Biochemist: The target is the sulfur carrier subunit of molybdopterin synthase from Bacteroidota, or possibly one domain of it.

Its sequence: MEVKVIAFGKVAEITGKEFSVTASDTDTLKEQLAVQFPQLADMKFAVALNKRVTEENRVLSNNDTVALMPPYSGG

The starting design, a 78-residue minibinder: SAADMRAIKTLGDILTNLVGDYKRALAEGDKPERIRMLMGFIEILSPMFRQRVEANGARTPDNLRLLAELDRVIRESQ

Predicted structure:
């Protein structure tokens, strides 16, 4: 599934502001990003799928939009 | 630019959904951890949204209304 990614904050400084990724789900997307951008492997960041923050793994569909955001610092 | 406008819309929509979820969580007495998480994201994303709105002259009525509501919910949470 090809999805559009929009990144914010420090994540965007690493990945760029906008790009596309092919992944089956949000966990796989995160793993692929960590391989392509090693700096993300040790960085916490949050994901929004289609404008809603999600902490659980979600299946991706073609033309979905994924936002990469700074983490909530609750821990 | 068109990329800047897309970023503003994306942040605005995420923040609108977060505020709605936050208000529902308070009204329904949800777990404190979830309420804290929702406000935490509101607090992280709000200054990014404000900064982009101001930098791009995107002070539309809808954006200004959202900024005012963000300020209010953050203030009330403290």
């Amino acid at each position: 599934m090809e999805v559009k990614v929009i990144a914010f904050g420090k994540v965007a400084e690493i990945t760029g502001k906008e790009f596309s990724v092919t992944a089956s789900d949000t966990d796989t997307l995160k793993e692929q990003l960590a391989v392509q951008f090693p700096q993300l492997a040790d960085m916490k960041f949050a994901v929004a799928l289609n404008k809603r923050v999600t902490e659980e793994n979600r299946v991706l569909s073609n033309n979905d939009t994924v936002a990469l955001m700074p983490p909530y610092s609750g821990g | 630019s068109a990329a800047d406008m897309r970023a503003i819309k994306t942040l605005g929509d995420i923040l609108t959904n977060l505020v709605g979820d936050y208000k529902r969580a308070l009204a329904e007495g949800d777990k404190p951890e979830r309420i804290r998480m929702l406000m935490g994201f509101i607090e992280i994303l709000s200054p990014m949204f404000r900064q982009r709105v101001e930098a791009n002259g995107a002070r539309t009525p809808d954006n200004l209304r959202l900024l005012a509501e963000l300020d209010r919910v953050i203030r009330e949470s403290q």

Where does it sit?

Structural biologist: On a patch of strands and loops. Binder helix 1 runs across the target's F8, A48 and M69, with salt bridges to E18, K51 and R52. Helix 2 covers the target's A46, V53, P70 and Y72. Every structure and effect on binding here comes from computation rather than experiment. Each round is compared with the incumbent, the best design so far.

Biochemist: Round 1 is E28R, at a helix 1 position with no stable target contact. What happens?

Structural biologist: Predicted affinity increases, and this becomes the incumbent. R28 makes no stable contact either, though the binder's R52 now rests against target F8. Any benefit is presumably indirect.

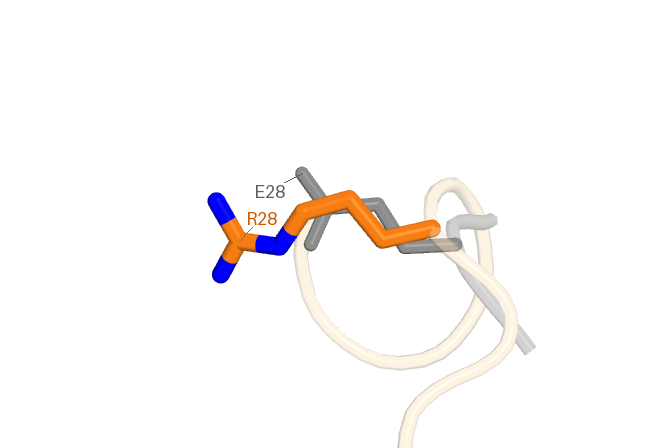
E28R, with no target residue near enough to draw; close-ups show old side chains in gray, new ones in orange and target residues in blue. Here and below, any dashes link polar atoms that lie close in one sampled model; the text goes by what most predictions agree on, which may be fewer bonds.

Biochemist: Round 2 combines A7R and M48Q. Both original residues touch target F8, and M48 also meets P70.

Structural biologist: The pair is expected to reduce affinity sharply. The binder cannot be placed reliably, so its contacts are unknown. Polar side chains may suit that greasy patch poorly, but either substitution could be responsible.

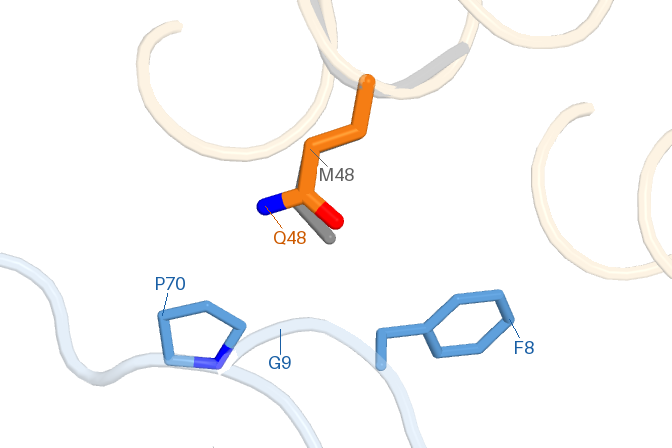
M48Q, overlaid on the incumbent's pose, with target F8, G9 and P70.

Biochemist: Round 3 brings G40N and I44Q to helix 2. G40 grazes target Y72, while I44 lies against P70 and Y72.

Structural biologist: They are predicted to be strongly deleterious. N40 leans on Y72 and Q44 hydrogen-bonds to the backbone of target P71, but the binder shifts and its A7 leaves F8. The new contacts apparently cannot make up for the disturbed fit.

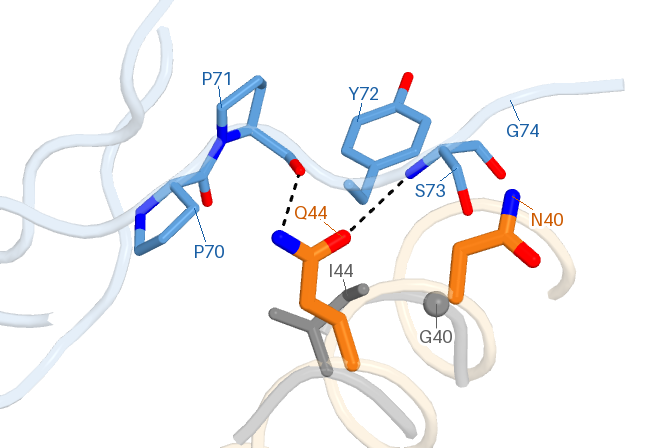
I44Q and G40N beside target P70, P71, Y72, S73 and G74.

Biochemist: What about L11T in round 4? The leucine sits against target F8.

Structural biologist: Predicted affinity falls steeply, and the binder's position becomes uncertain. Threonine's hydroxyl may be unwelcome beside the ring, and its branching near the backbone is less favorable in a helix.

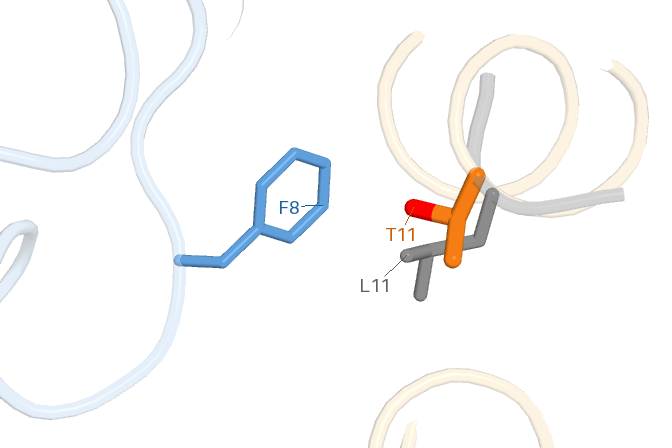
L11T next to target F8.

Biochemist: Round 5 pairs D13E with G40E. D13 touches target K51 and forms a salt bridge with it; G40 just brushes Y72.

Structural biologist: That is expected to hurt badly. E13 preserves both interactions and E40 hydrogen-bonds to target S73, but binder N17 loses its hydrogen bond to target R52. Those contacts hardly explain so large a drop.

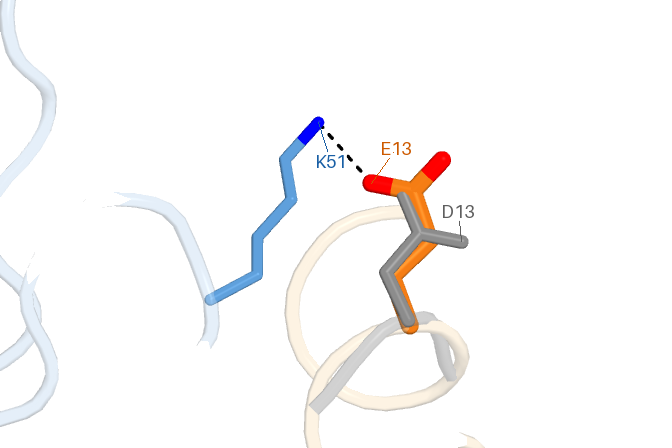
D13E alongside target K51.

Biochemist: In round 6 we have R6K and L11R. R6 bridges to target E18 near the like-charged K4, and L11 contacts F8.

Structural biologist: Predicted affinity decreases greatly, with no trustworthy binding arrangement. Lysine keeps the charge at position 6, so I suspect the new charge at the nonpolar position 11, though the two aren't separated.

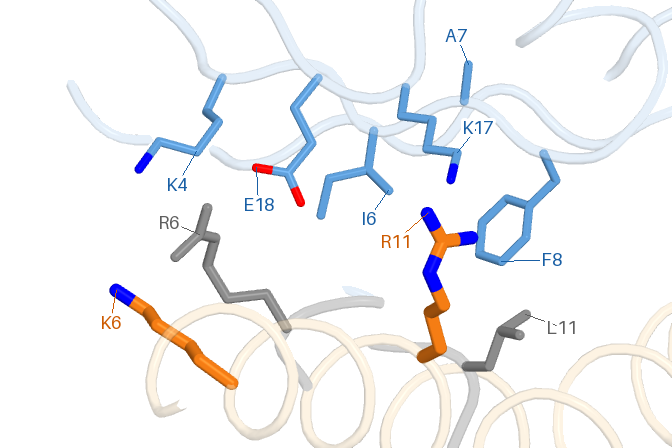
L11R and R6K with target K4, I6, A7, F8, K17 and E18.

Biochemist: Round 7 is G40D with I44E, replacing the glycine that skims target Y72 and the isoleucine against P70 and Y72.

Structural biologist: A severe loss of affinity is predicted, and no pose is dependable. Two carboxylates would probably be costly to strip of water against that uncharged loop, and they may repel each other a helical turn apart.

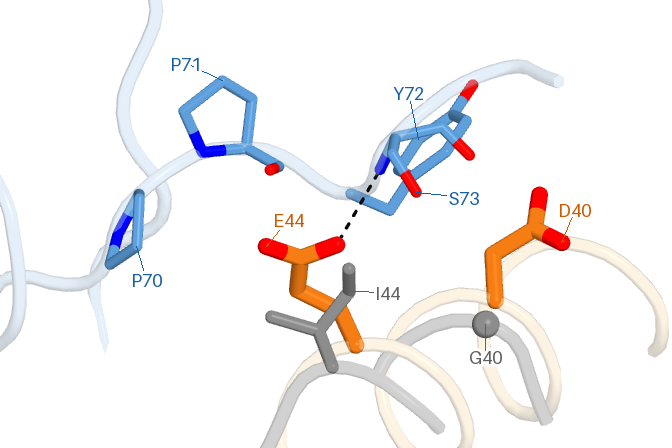
I44E and G40D near target P70, P71, Y72 and S73.

Biochemist: And M37I, round 8? The methionine reaches target E55 and Y72.

Structural biologist: It is expected to hurt considerably. I37 has no lasting contact, while binder T10 loses target F8 and I44 loses P70. The shorter, branched side chain seems unable to span the gap.

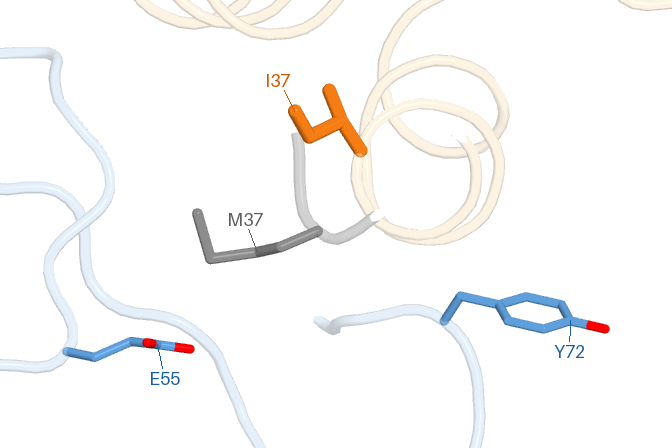
M37I with target E55 and Y72.

Biochemist: Round 9 makes N17A and R52Q in the binder. N17 hydrogen-bonds to the target's K51 backbone and to the target's R52, which it also lies against. The binder's own R52 touches F8.

Structural biologist: Predicted affinity decreases. A17 still touches target R52 but cannot form those hydrogen bonds, and Q52 lets go of F8. Either loss could matter, and a new salt bridge from binder D4 to target K17 evidently doesn't compensate.

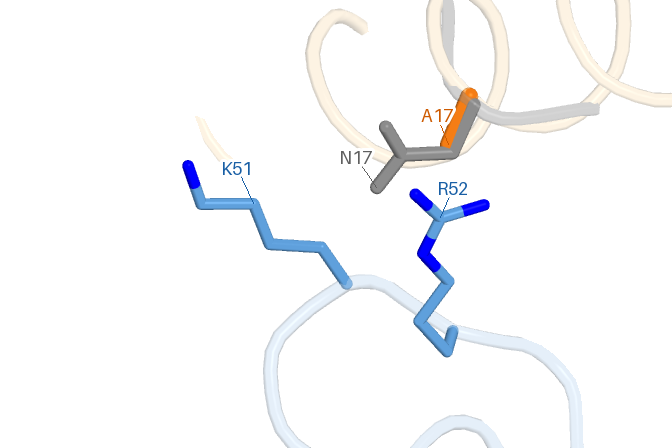
N17A beside target K51 and R52.

Biochemist: Round 10 has L11M, at target F8, and I44A, at P70 and Y72.

Structural biologist: Together they are predicted to be highly deleterious. M11 keeps F8, but A44 only grazes target P71. Binder A7 also loses F8, and N17 its hydrogen bond to target R52. Alanine may leave the loop uncovered, although methionine could contribute too.

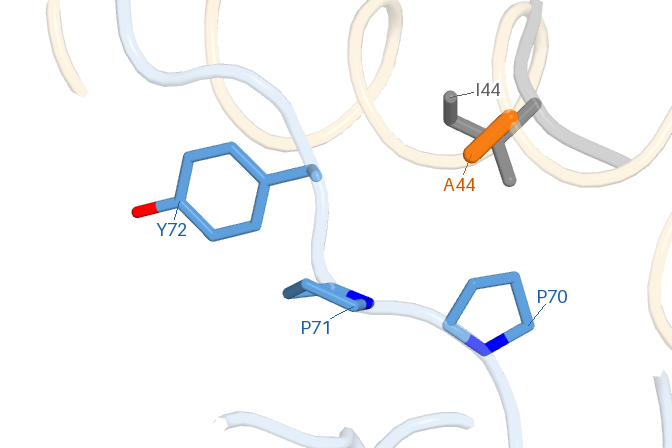
I44A with target P70, P71 and Y72.

Biochemist: How do A7W and M37Q fare in round 11? A7 touches target F8, and M37 touches E55 and Y72.

Structural biologist: They are expected to reduce affinity markedly. W7 lies on target I6 and K17 instead of F8, while Q37 keeps Y72 and hydrogen-bonds to E55. Tryptophan may be too bulky for alanine's spot, or glutamine too polar for methionine's.

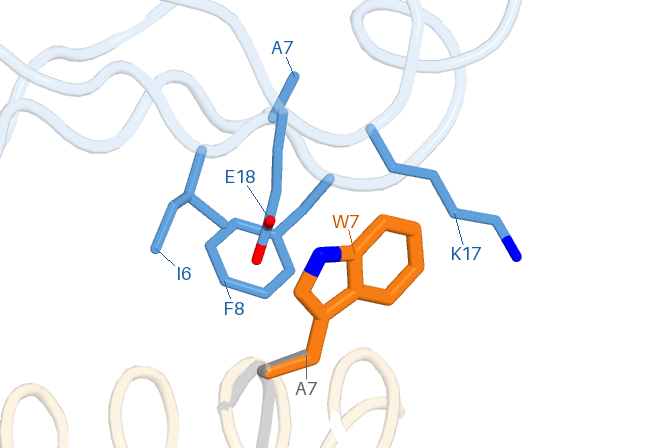
A7W among target I6, A7, F8, K17 and E18.

Biochemist: Round 12 combines I44T and R52Y on helix 2. I44 rests on target P70 and Y72, and binder R52 on F8.

Structural biologist: This is expected to enhance affinity, and both substitutions enter the incumbent. T44 retains P70 and Y72, perhaps because it branches like isoleucine. Y52 meets F8 and hydrogen-bonds to the target's G9 backbone, and binder L45 gains P70. Better nonpolar contact is a plausible reason, but neither substitution can take the credit alone.

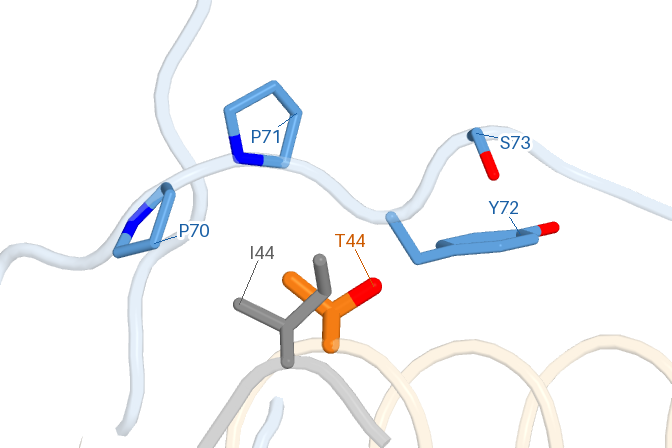
I44T beside target P70, P71, Y72 and S73.

Biochemist: Round 13 is M37Q with F41I. M37 contacts target E55 and Y72; F41 covers A46, V53 and Y72.

Structural biologist: Predicted affinity drops a long way. Q37 again bonds to E55 and touches Y72, but I41 keeps only Y72, and binder A7 comes off F8. Isoleucine probably cannot fill the ring's space, though glutamine may share the blame.

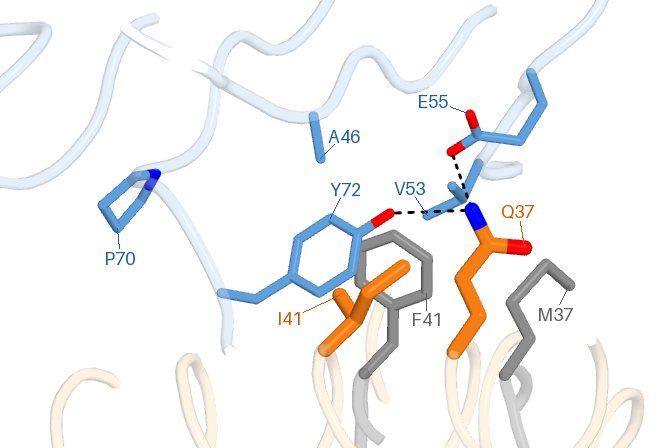
F41I and M37Q with target A46, V53, E55, P70 and Y72.

Biochemist: Round 14 tries D21A. That aspartate forms a salt bridge with target R52.

Structural biologist: It is predicted to be deleterious. A21 has no persistent contact, and with nothing else substituted, the missing bridge is the likely cause.

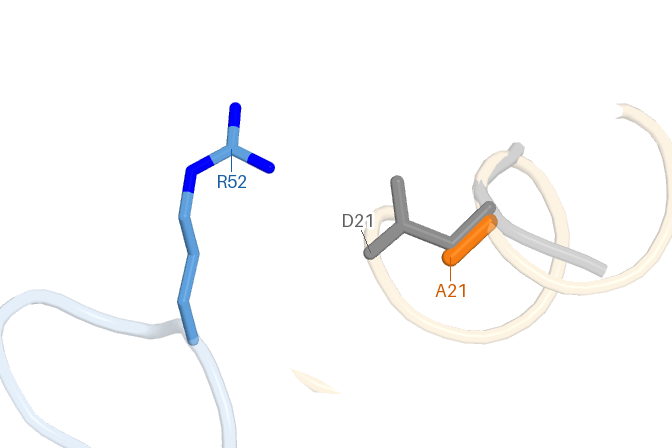
D21A opposite target R52.

Biochemist: Round 15 brings L11A and G12A. L11 touches target F8, while G12 has no regular partner.

Structural biologist: The pair is expected to hurt. A11 still reaches F8, A12 makes no stable contact, and binder L45 loses target P70. The penalty is milder than threonine's, so size alone seems not to govern position 11. Alanine is at least nonpolar and favors helices.

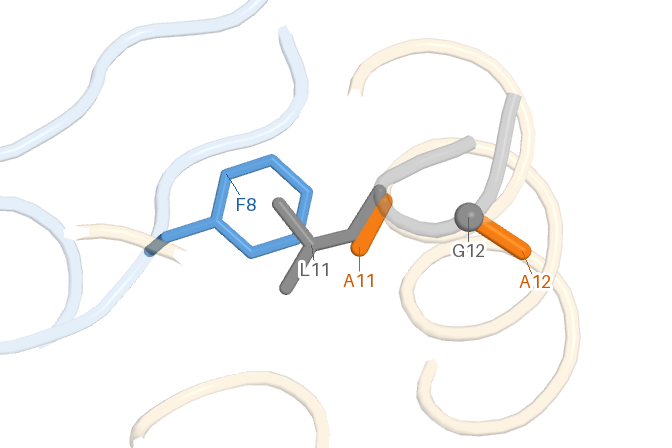
L11A and G12A near target F8.

Biochemist: Round 16 is Q51R with Y52M. Binder Q51 has no stable contact; Y52 touches target F8 and bonds to the G9 backbone.

Structural biologist: They are predicted to be beneficial, and both are carried forward. R51 makes no stable contact, and M52 keeps F8 without the hydrogen bond, so that bond looks dispensable. Flexible methionine may fit the ring well, but the contacts don't reveal which substitution helps.

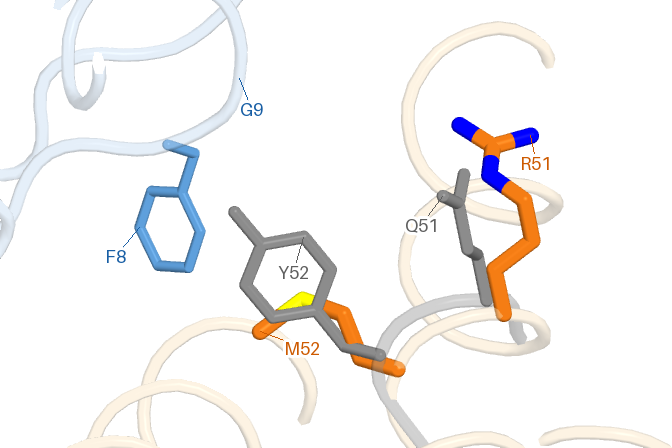
Y52M and Q51R with target F8 and G9.

Biochemist: Round 17 pairs D13T with F41I. D13 touches and bridges to target K51, and F41 spans A46, V53 and Y72.

Structural biologist: A large decrease in affinity is predicted. T13 touches K51 without the salt bridge, and I41 again holds only Y72. Binder A7 loses F8, and T44 loses P70. Both F41I variants give up A46 and V53, which suggests the ring matters, though each carries another substitution.

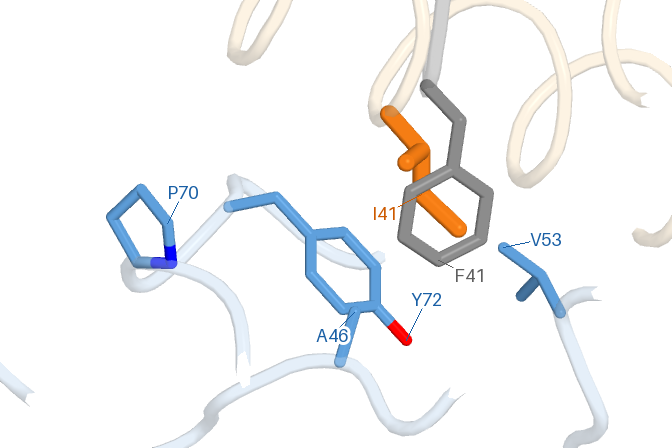
F41I with target A46, V53, P70 and Y72.

Biochemist: What does F41Y do in round 18, at that same spot against target A46, V53 and Y72?

Structural biologist: It is predicted to be roughly neutral, so the incumbent stays. Y41 keeps those contacts and hydrogen-bonds to target E55, while binder T44 and L45 lose P70. The gain and losses may cancel.

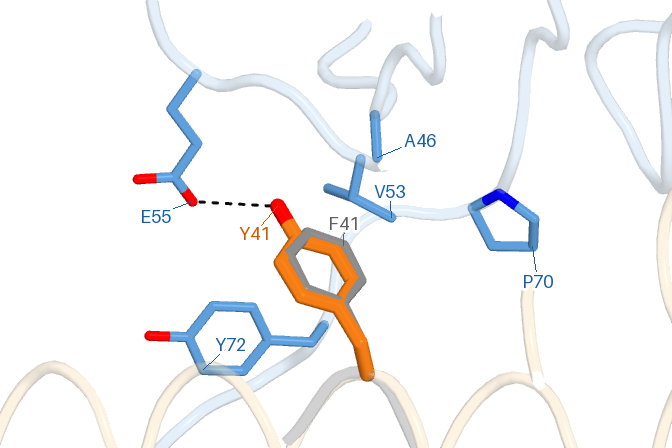
F41Y among target A46, V53, E55, P70 and Y72.

Biochemist: Round 19 is T10I. In the incumbent, T10 lies against target I6.

Structural biologist: Predicted affinity is essentially unchanged, and threonine stays. I10 also touches I6, suggesting that either branched side chain serves.

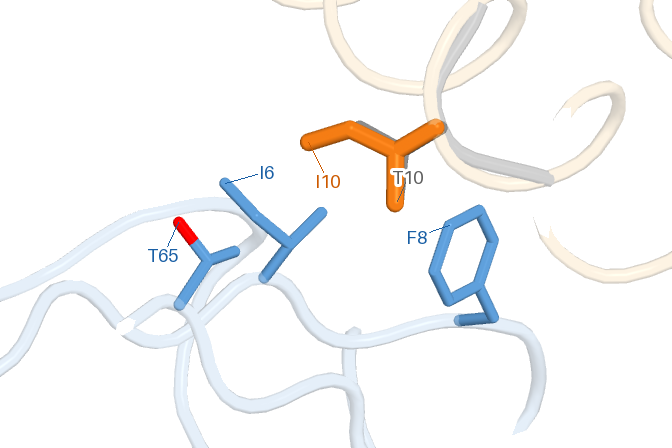
T10I beside target I6, F8 and T65.

Biochemist: Which design comes out best overall?

Structural biologist: The one from round 16, carrying E28R, I44T, Q51R and R52M relative to the start. Its interface is confidently modelled, and its predicted affinity is far higher.

Its sequence: SAADMRAIKTLGDILTNLVGDYKRALARGDKPERIRMLMGFIETLSPMFRRMVEANGARTPDNLRLLAELDRVIRESQ

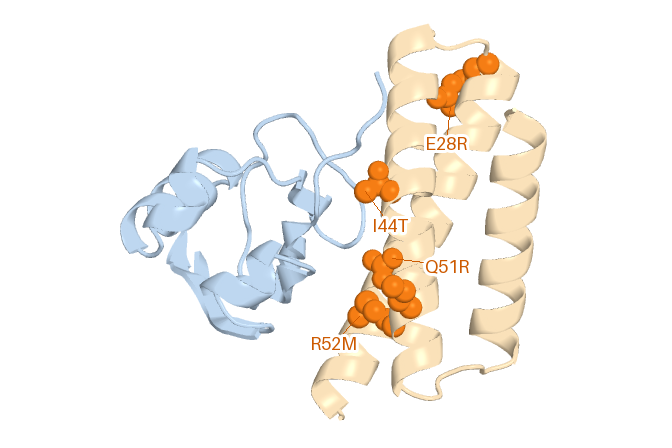
The final complex, with the target pale blue, the binder pale orange and side chains that differ from the start as orange spheres.

Biochemist: So what does this target want from a binder?

Structural biologist: The predictions favor a largely nonpolar center. Binder A7, L11, M48 and M52 surround target F8, while I14, L18 and L45 cover A48, V53 and M69, although those three are never varied. Position 41 appears to need an aromatic ring, and position 37 methionine's reach toward target E55 and Y72. Position 44 accommodates isoleucine or threonine against target P70.

Around the edge, they favor keeping D21 opposite target R52 and, less certainly, D13 opposite K51 and N17 bonded to that lysine's backbone. Arginines at binder positions 28 and 51 accompany predicted gains that no direct contact explains.

They disfavor threonine at 11, isoleucine at 37 and alanine at 21. Paired substitutions also argue against large or charged residues at 7, charge at 11 or 44, glutamine at 48, and replacing G40 with an acid or amide. An added hydrogen bond seems to offer little when the nonpolar fit around it suffers.